The target was a SocA family protein from Rhodospirillales.

Target sequence: MNARHVADYILSKIDVEAGDSITNLKLQKLLYYVQGWHLAVNGGGLFEDDVQAWPYGPVVPEIYHAFKMFGSGAILPTSDLKAAEGQLPETTRRLIDQVWERYGAMTGLELMRKTHKEAPWLNTPEGRSITPETMRDFFVQERQRLIASSGLGEPDDDTVRHIEEMLSAHA

Starting minibinder: MTEEERQAKVARARRFLPWIDRVLAELRQLEAEAVRAGAPEARLEAIRKDITTAELTRADQYEEYILPEQ

The predicted pose of the binder on its target:
């Protein structure tokens, strides 16, 4: 599917009255994580749009340019985003919601710093595509790491349930 | 890692540093404005957390790619 549909759904989750906001930087990182986890769970990408290694982390260039008018500031929701929920299958929305639960509290800068330490960005030359194979290999390994640590790291029950749901969505 | 791959990562880091320095300058200005305005402590803490994150990110790139080349 088109990454714009995924981006619009992510933006529809912003609760402006609660003080939530999301920058273009954060949106790009969330798109990267959605695609990566979809690859690990389903073997194929959720969207066909390219993910590239930019100096400030993974970016979907077409979506970056679509929201460029906001600069480094918060993306302002529009009424068009309210229809975004109806344009995605329930299984797709569930995956995105799980990514939001895991990463949505992190700032764009925190997510950028995290991606700078991950193989997909590290091993891709600047400006080049981070291939689906490279992303899948990393996120499959990350999935296995999370499964292995769930009994050893003693995370809270909510964290363990969330991780297991993401990992088992289409096993 | 090949020397070509290493030099490409050095070049990327050298382009990143001016960008993150601009982000840091904007965040430090935002903090100063928030202090003058008497902003809630929660807002000040959030701004300071982003400053720390940007500083750590800059240090990671500098120490890994720039410092060894000097």
């Amino acid at each position: 599917m088109n990454a714009r549909h995924v981006a619009d759904y992510i933006l529809s989750k912003i609760d402006v009255e609660a003080g939530d906001s999301i920058t273009n930087l954060k949106l790009q990182k969330l798109l990267y994580y959605v695609q990566g986890w979809h690859l690990a769970v389903n073997g194929g990408g959720l969207f066909e749009d390219d993910v590239q290694a930019w100096p400030y982390g993974p970016v979907v260039p077409e979506i970056y340019h679509a929201f460029k008018m906001f600069g480094s500031g918060a993306i302002l929701p529009t009424s068009d985003l309210k229809a975004a929920e109806g344009q995605l299958p329930e299984t797709t929305r569930r995956l995105i919601d799980q990514v939001w639960e895991r990463y949505g509290a992190m700032t764009g800068l925190e997510l950028m710093r995290k991606t700078h330490k991950e193989a997909p960005w590290l091993n891709t030359p600047e400006g080049r595509s981070i291939t689906p194979e490279t992303m899948r290999d990393f996120f499959v390994q990350e999935r296995q790491r999370l499964i292995a640590s769930s009994g050893l790291g003693e995370p809270d029950d909510d964290t363990v349930r969330h991780i297991e749901e993401m990992l088992s969505a289409h096993a | 890692m090949t020397e070509e791959e290493r030099q490409a990562k050095v070049a990327r880091a050298r382009r990143f540093l001016p960008w993150i320095d601009r982000v840091l300058a904007e965040l430090r200005q935002l903090e100063a404005e928030a202090v003058r305005a008497g902003a809630p402590e929660a807002r000040l803490e959030a701004i300071r957390k982003d400053i720390t994150t940007a500083e750590l990110t800059r240090a990671d790139q500098y120490e890994e790619y720039i410092l060894p080349e000097q």

All structures and outcomes described here were computed, and none were measured experimentally.

The first step changed binder Arg12 to Tyr in helix 1. The arginine had hydrogen-bonded to the backbone of target Trp121 and Thr124 and rested against Trp121 and Glu126. The change sharply decreased predicted affinity. No reliable bound arrangement emerged, probably because tyrosine could not replace arginine's several hydrogen-bond donors.

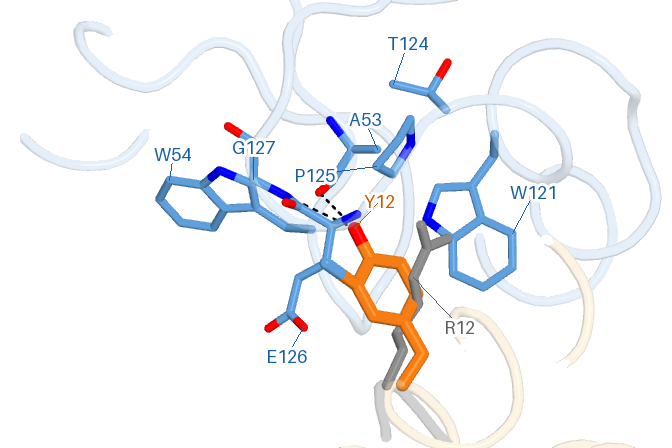
Arg12 to Tyr, with the old side chain gray, the new one orange, and target residues including Trp121, Thr124 and Glu126 blue. In every panel, a dashed line is a polar contact in that particular model; the text follows the consensus of the predictions, so the two can differ.

Next came binder Phe16 to Tyr (helix 1) with Asp50 to Gly (helix 2). Phe16 had nestled among target Pro55, Tyr56, Met112 and His116, while Asp50 hydrogen-bonded to target Thr107 and touched Leu109. The way I see it, the pair was a large loss for predicted binding. The binder's placement became uncertain, and the two effects could not be separated here.

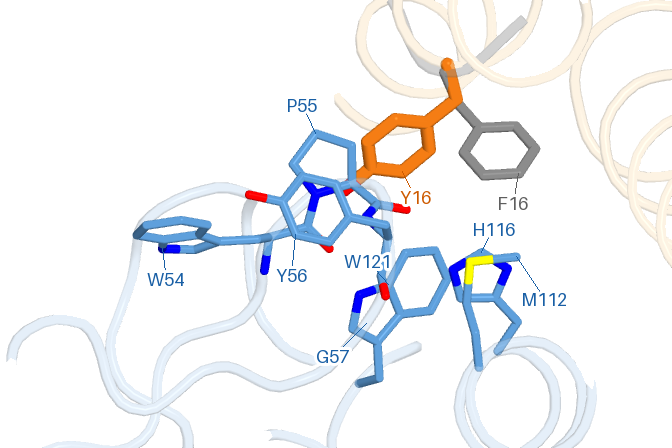
Phe16 to Tyr, overlaid on the earlier pose, near target Pro55, Tyr56, Met112 and His116.

Step three tried binder Thr57 to Phe, at a helix 2 position touching target Met112 and Arg113. Modelled binding worsened greatly. There was no trustworthy complex to inspect, but a rigid ring may have been too bulky there.

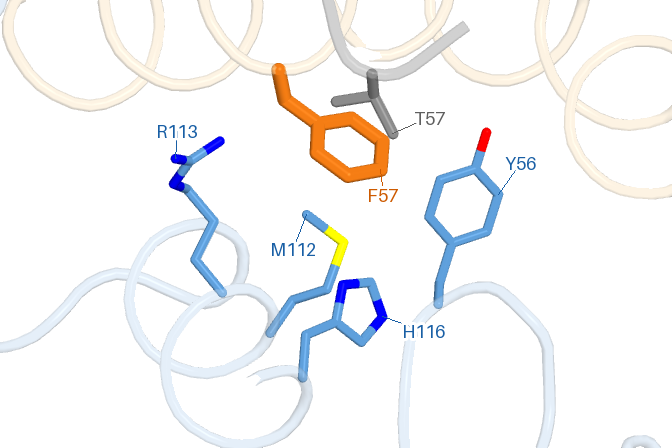
Thr57 to Phe beside target Met112, Arg113 and His116.

Step four paired binder Leu27 to Thr (helix 1) with Leu56 to Pro (helix 2). Leu27 had grazed target Leu109, and Leu56 had leaned on target Arg113. The thing to know about this pair is that it weakened the predicted interaction. Thr27 made no lasting contact, while Pro56 still touched Arg113, and both its backbone and binder Thr57 hydrogen-bonded to that arginine. Those contacts did not explain the loss, though proline may have strained the helix.

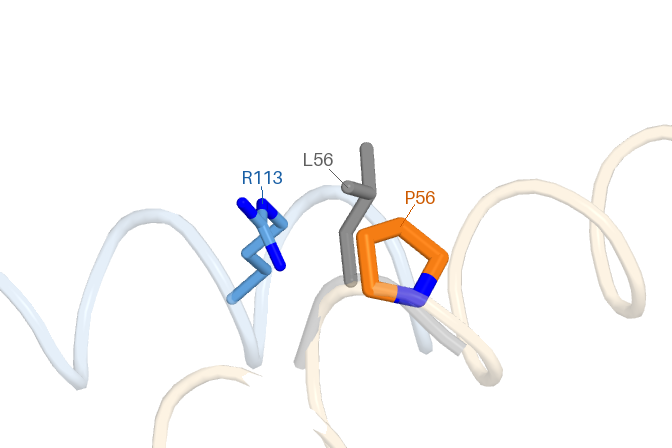
Leu56 to Pro beside target Arg113.

Binder Phe16 to Gln then replaced the ring lying among target Pro55, Tyr56, Met112 and His116. With glutamine in place, computed binding fell. The docking was uncertain, and I suspect a flexible polar side chain suited this largely nonpolar pocket poorly.

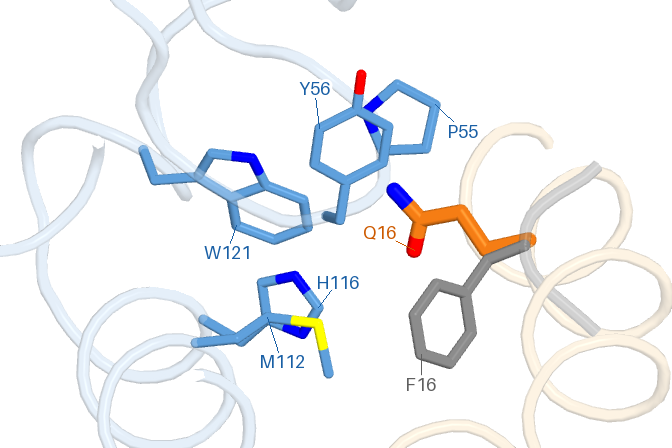
Phe16 to Gln among target Pro55, Tyr56, Met112 and His116.

Step six combined binder Lys9 to Val (helix 1) with Leu56 to Gln. Lys9 had brushed target Leu122 and Asn123, and Leu56 had lain against target Arg113. Together, the mutations decreased expected affinity. Without a dependable structure, the cause stayed unclear.

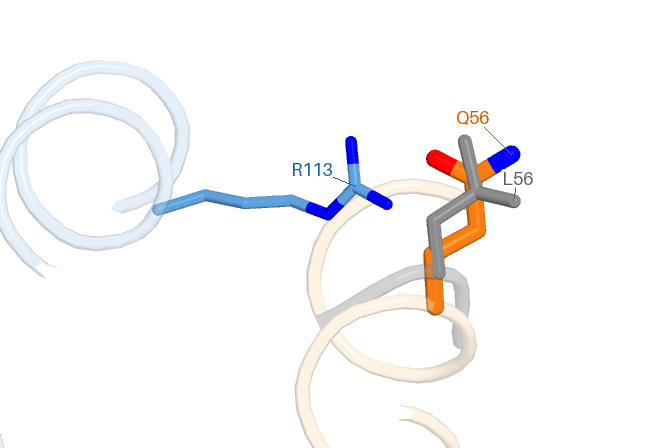
Leu56 to Gln next to target Arg113.

Step seven made two mutations in the binder's second helix, Lys49 to Arg and Leu56 to Ala. Lys49 had formed a salt bridge with target Glu110, and Leu56 had contacted target Arg113. As I read it, this was a gain for predicted binding, and both mutations entered the baseline. Arg49 kept the bridge and also lay against Glu110, while Ala56 scarcely reached Arg113. Arginine's broader charged group may have helped, but neither mutation was tested alone.

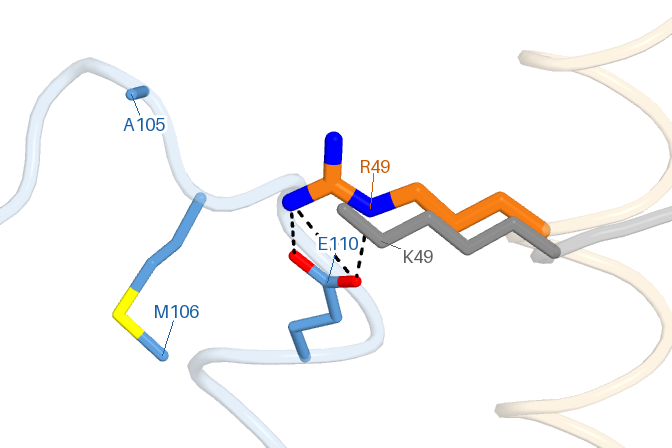
Lys49 to Arg near target Ala105, Met106 and Glu110.

Binder Arg49 to Asn followed, together with Thr53 to Tyr one helical turn along. Arg49 had paired with target Glu110, and Thr53 had sat against target Leu109 and Glu110. Predicted binding became far worse, with no convincing placement. Losing the charge pair or crowding the interface could each have been responsible.

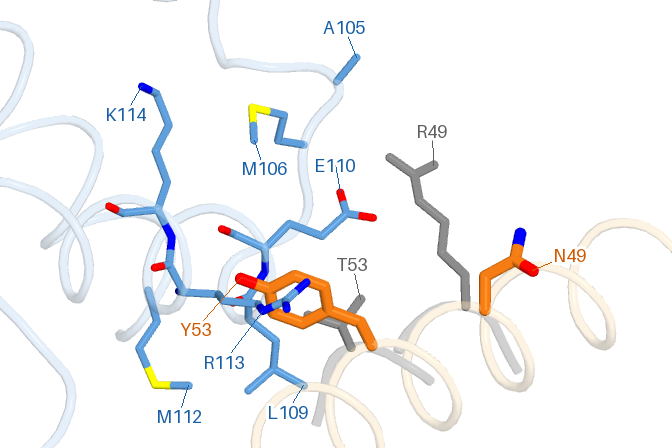
Thr53 to Tyr and Arg49 to Asn, overlaid on the earlier pose, near target Leu109, Glu110 and Arg113.

Step nine changed binder Glu3 to Pro at the start of helix 1, where it had no persistent target contact. The mutation left the modelled interaction about the same and was not kept. Proline made no steady contact either, and was probably tolerated because a helix's first turn accommodates it easily.

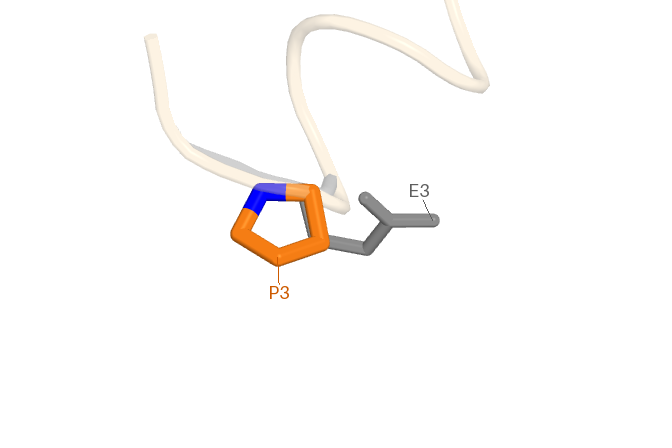
Glu3 to Pro, with no target residue close enough to draw.

Step ten tried binder Phe16 to Tyr alone, in the pocket formed by target Pro55, Tyr56, Met112 and His116. With the extra hydroxyl in place, predicted binding fell steeply. Tyr16 retained only Pro55. Binder Arg12, Val23 and Asp50 also lost close contact with target Glu126, Leu109 and Thr107, respectively, although binder Lys9 and Thr53 gained contacts. The hydroxyl apparently did not fit and shifted the binder.

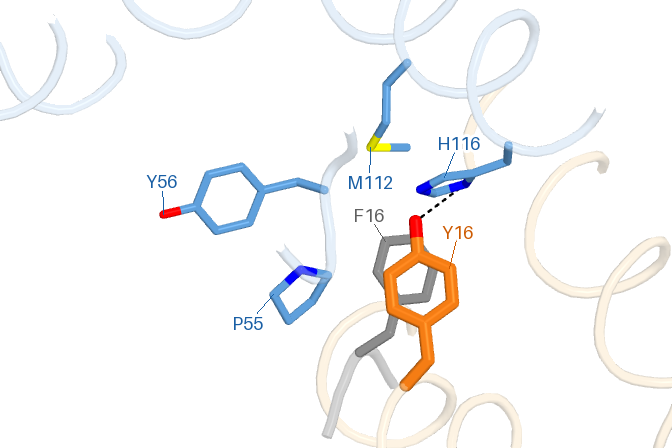
Phe16 to Tyr among target Pro55, Tyr56, Met112 and His116.

Binder Asp60 to Trp then replaced a helix 2 residue that had a salt bridge to target Arg113. The change greatly decreased computed affinity. Trp60 rested on target His116, and Arg113 lay against binder Thr53 instead of Thr57. The likely cost was leaving that arginine without an acidic partner on the binder.

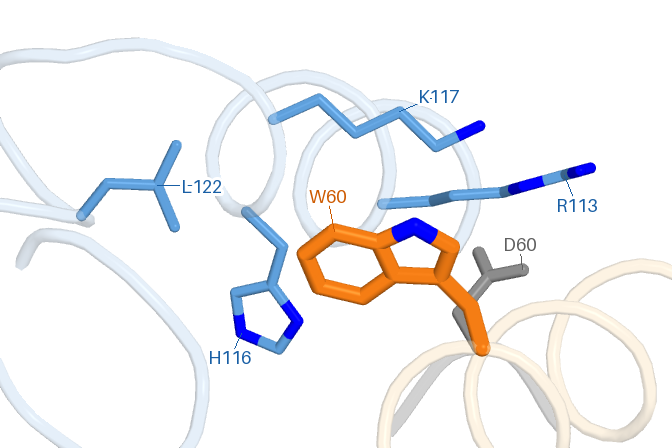
Asp60 to Trp near target Arg113, His116 and Lys117.

Step twelve was binder Thr57 to Glu, where threonine had touched target Met112 and Arg113. To my eye, this was a large gain for predicted binding, and it joined the baseline. Glu57 kept both contacts, formed a salt bridge with Arg113 and hydrogen-bonded to target His116. Binder Thr53 and the Ala56 backbone also engaged Arg113. Unlike phenylalanine, glutamate presumably had both the slimness to fit and the charge to suit its neighbours.

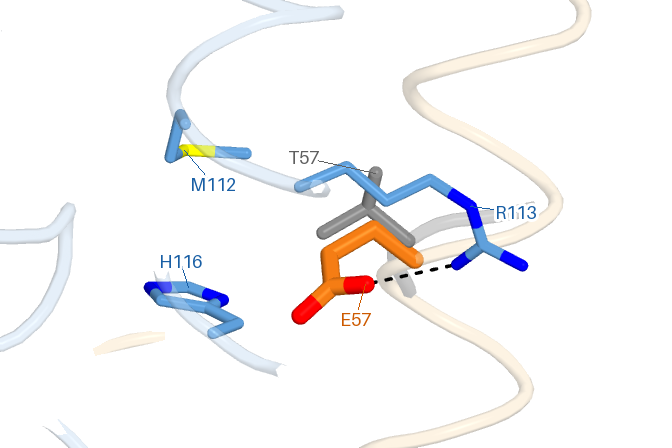
Thr57 to Glu beside target Met112, Arg113 and His116.

Next were binder Phe16 to Trp and Glu57 to Gln. Phe16 had occupied its pocket beside target Pro55 and Tyr56, while Glu57 had engaged target Met112, Arg113 and His116. Modelled binding worsened drastically, and the complex could not be placed with confidence. An oversized ring and a lost charge were both plausible causes.

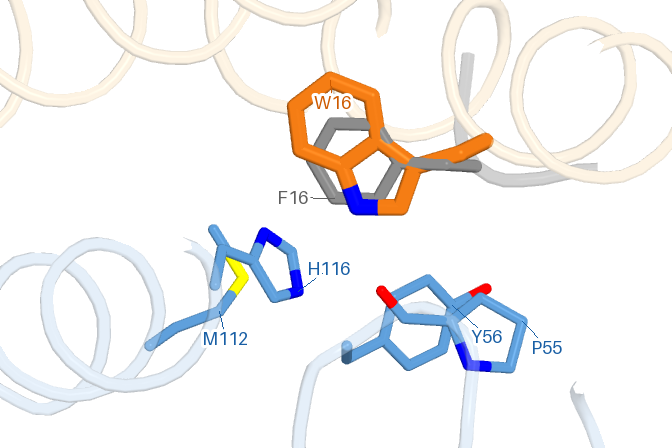
Phe16 to Trp among target Pro55, Tyr56, Met112 and His116.

Step fourteen combined binder Trp19 to Met (helix 1) with Ala56 to Ile. Trp19 had covered target Leu25, Tyr56 and Met112, and the Ala56 backbone had hydrogen-bonded to target Arg113. The main point is that the pair weakened the predicted interaction. Met19 touched target Pro55 and Tyr56, with a backbone hydrogen bond to the latter, but lost Leu25 and Met112. Ile56 leaned on Arg113 without the hydrogen bond, and binder Phe16 lost Pro55. Giving up the broad indole surface may have contributed.

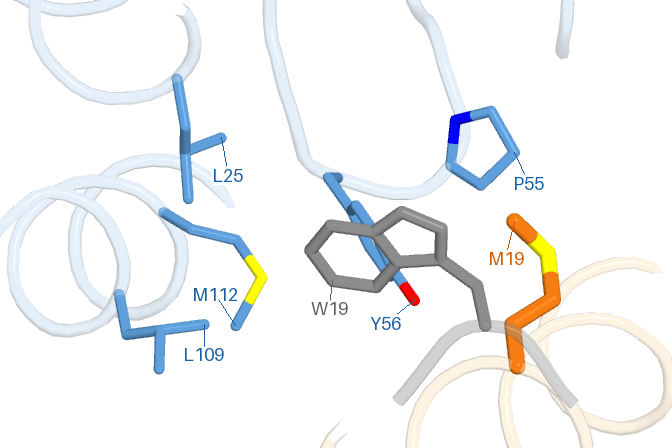
Trp19 to Met near target Leu25, Pro55, Tyr56 and Met112.

Step fifteen joined binder Phe16 to Tyr with Ala54 to Thr in helix 2. Phe16 had contacted target Pro55, Tyr56, Met112 and His116, whereas Ala54 only skimmed target Leu109. With both in place, expected binding fell sharply. Tyr16 hydrogen-bonded to His116 but lost Tyr56 and Met112, while Thr54 remained peripheral. Given its earlier result alone, tyrosine was the likelier cause.

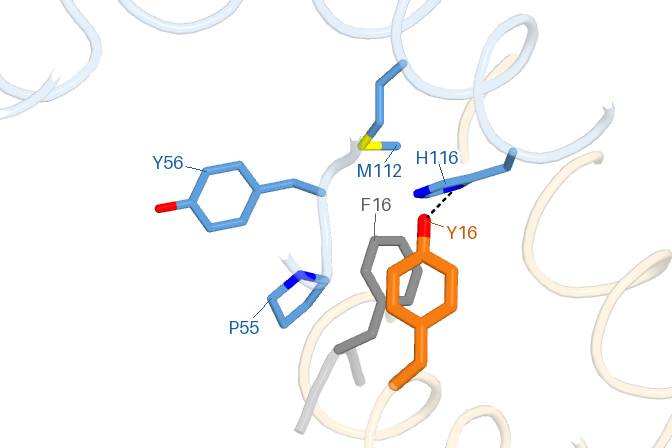
Phe16 to Tyr beside target Pro55, Tyr56, Met112 and His116.

Binder Phe16 to Ala and Ala54 to Lys then altered the same pocket residue and the same light contact with target Leu109. The pair greatly decreased predicted affinity. No credible bound structure resulted. Emptying the pocket probably hurt, though the lysine could have contributed too.

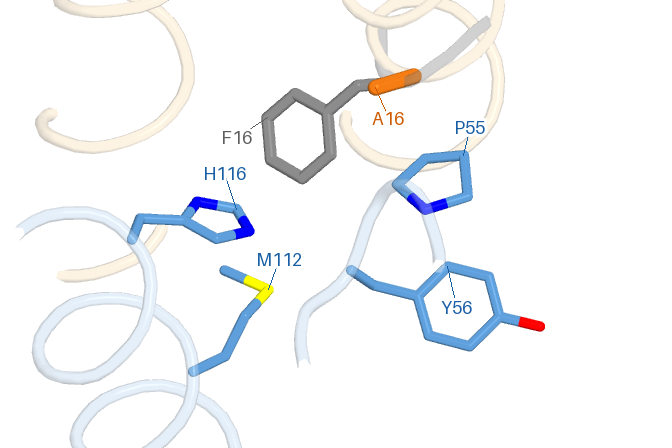
Phe16 to Ala, overlaid on the earlier pose, among target Pro55, Tyr56, Met112 and His116.

Step seventeen paired binder Arg15 to Ile (helix 1) with Asp60 to Trp. The old residues had formed salt bridges with target Glu126 and Arg113, respectively. I would call this a non-event for predicted binding, and the baseline stayed. Ile15 touched target Pro55, Trp60 touched target Lys117, and binder Gln61 hydrogen-bonded to target His116. Perhaps Asp60 mattered less now that Glu57 also paired with Arg113, although the new contacts might instead have offset its loss.

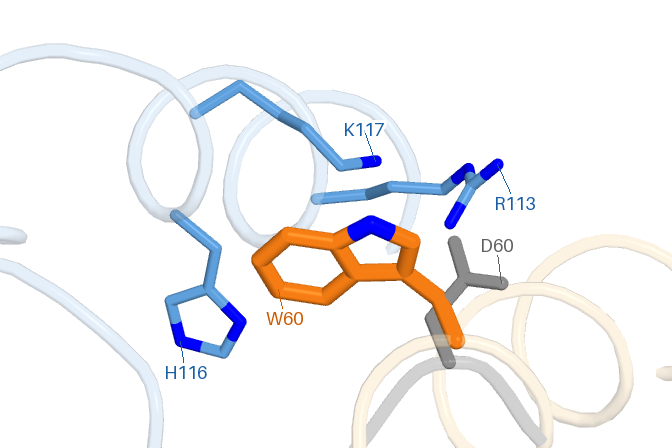
Asp60 to Trp beside target Arg113, His116 and Lys117.

The best design carried Lys49 to Arg, Leu56 to Ala and Thr57 to Glu. It was predicted to bind far better than the start, with a confidently modelled interface.

Final sequence: MTEEERQAKVARARRFLPWIDRVLAELRQLEAEAVRAGAPEARLEAIRRDITTAEAERADQYEEYILPEQ

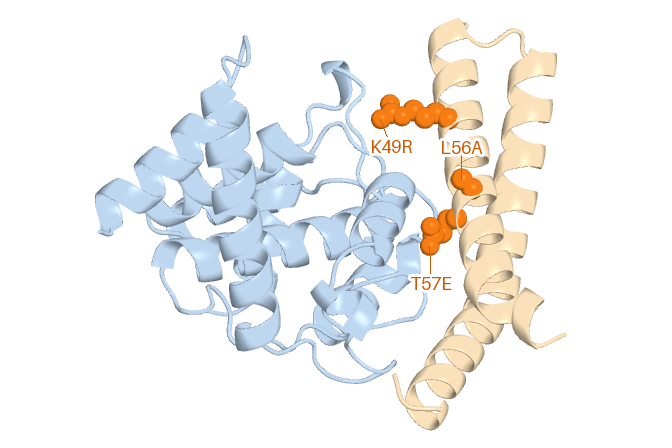
The final complex, with the target pale blue, the binder pale orange and the mutated side chains as orange spheres.

On binder helix 1, the predictions favored Arg12 for hydrogen bonds to the target backbone, Phe16 for the pocket at target Pro55, Tyr56, Met112 and His116, and probably the broad ring of Trp19 alongside. Every variant replacing Phe16 fared worse, even when the only difference was a hydroxyl.

On helix 2, they favored an acidic partner for target Arg113, above all Glu57, which also reached target His116. With less direct evidence, they supported Arg49 opposite target Glu110, a small residue at 56, and compact Asp50 and Thr53 against target Thr107 and Leu109. They argued against a bulky ring at 57, against leaving Arg113 unpaired and, more tentatively, against a ring at 53 or proline in mid-helix.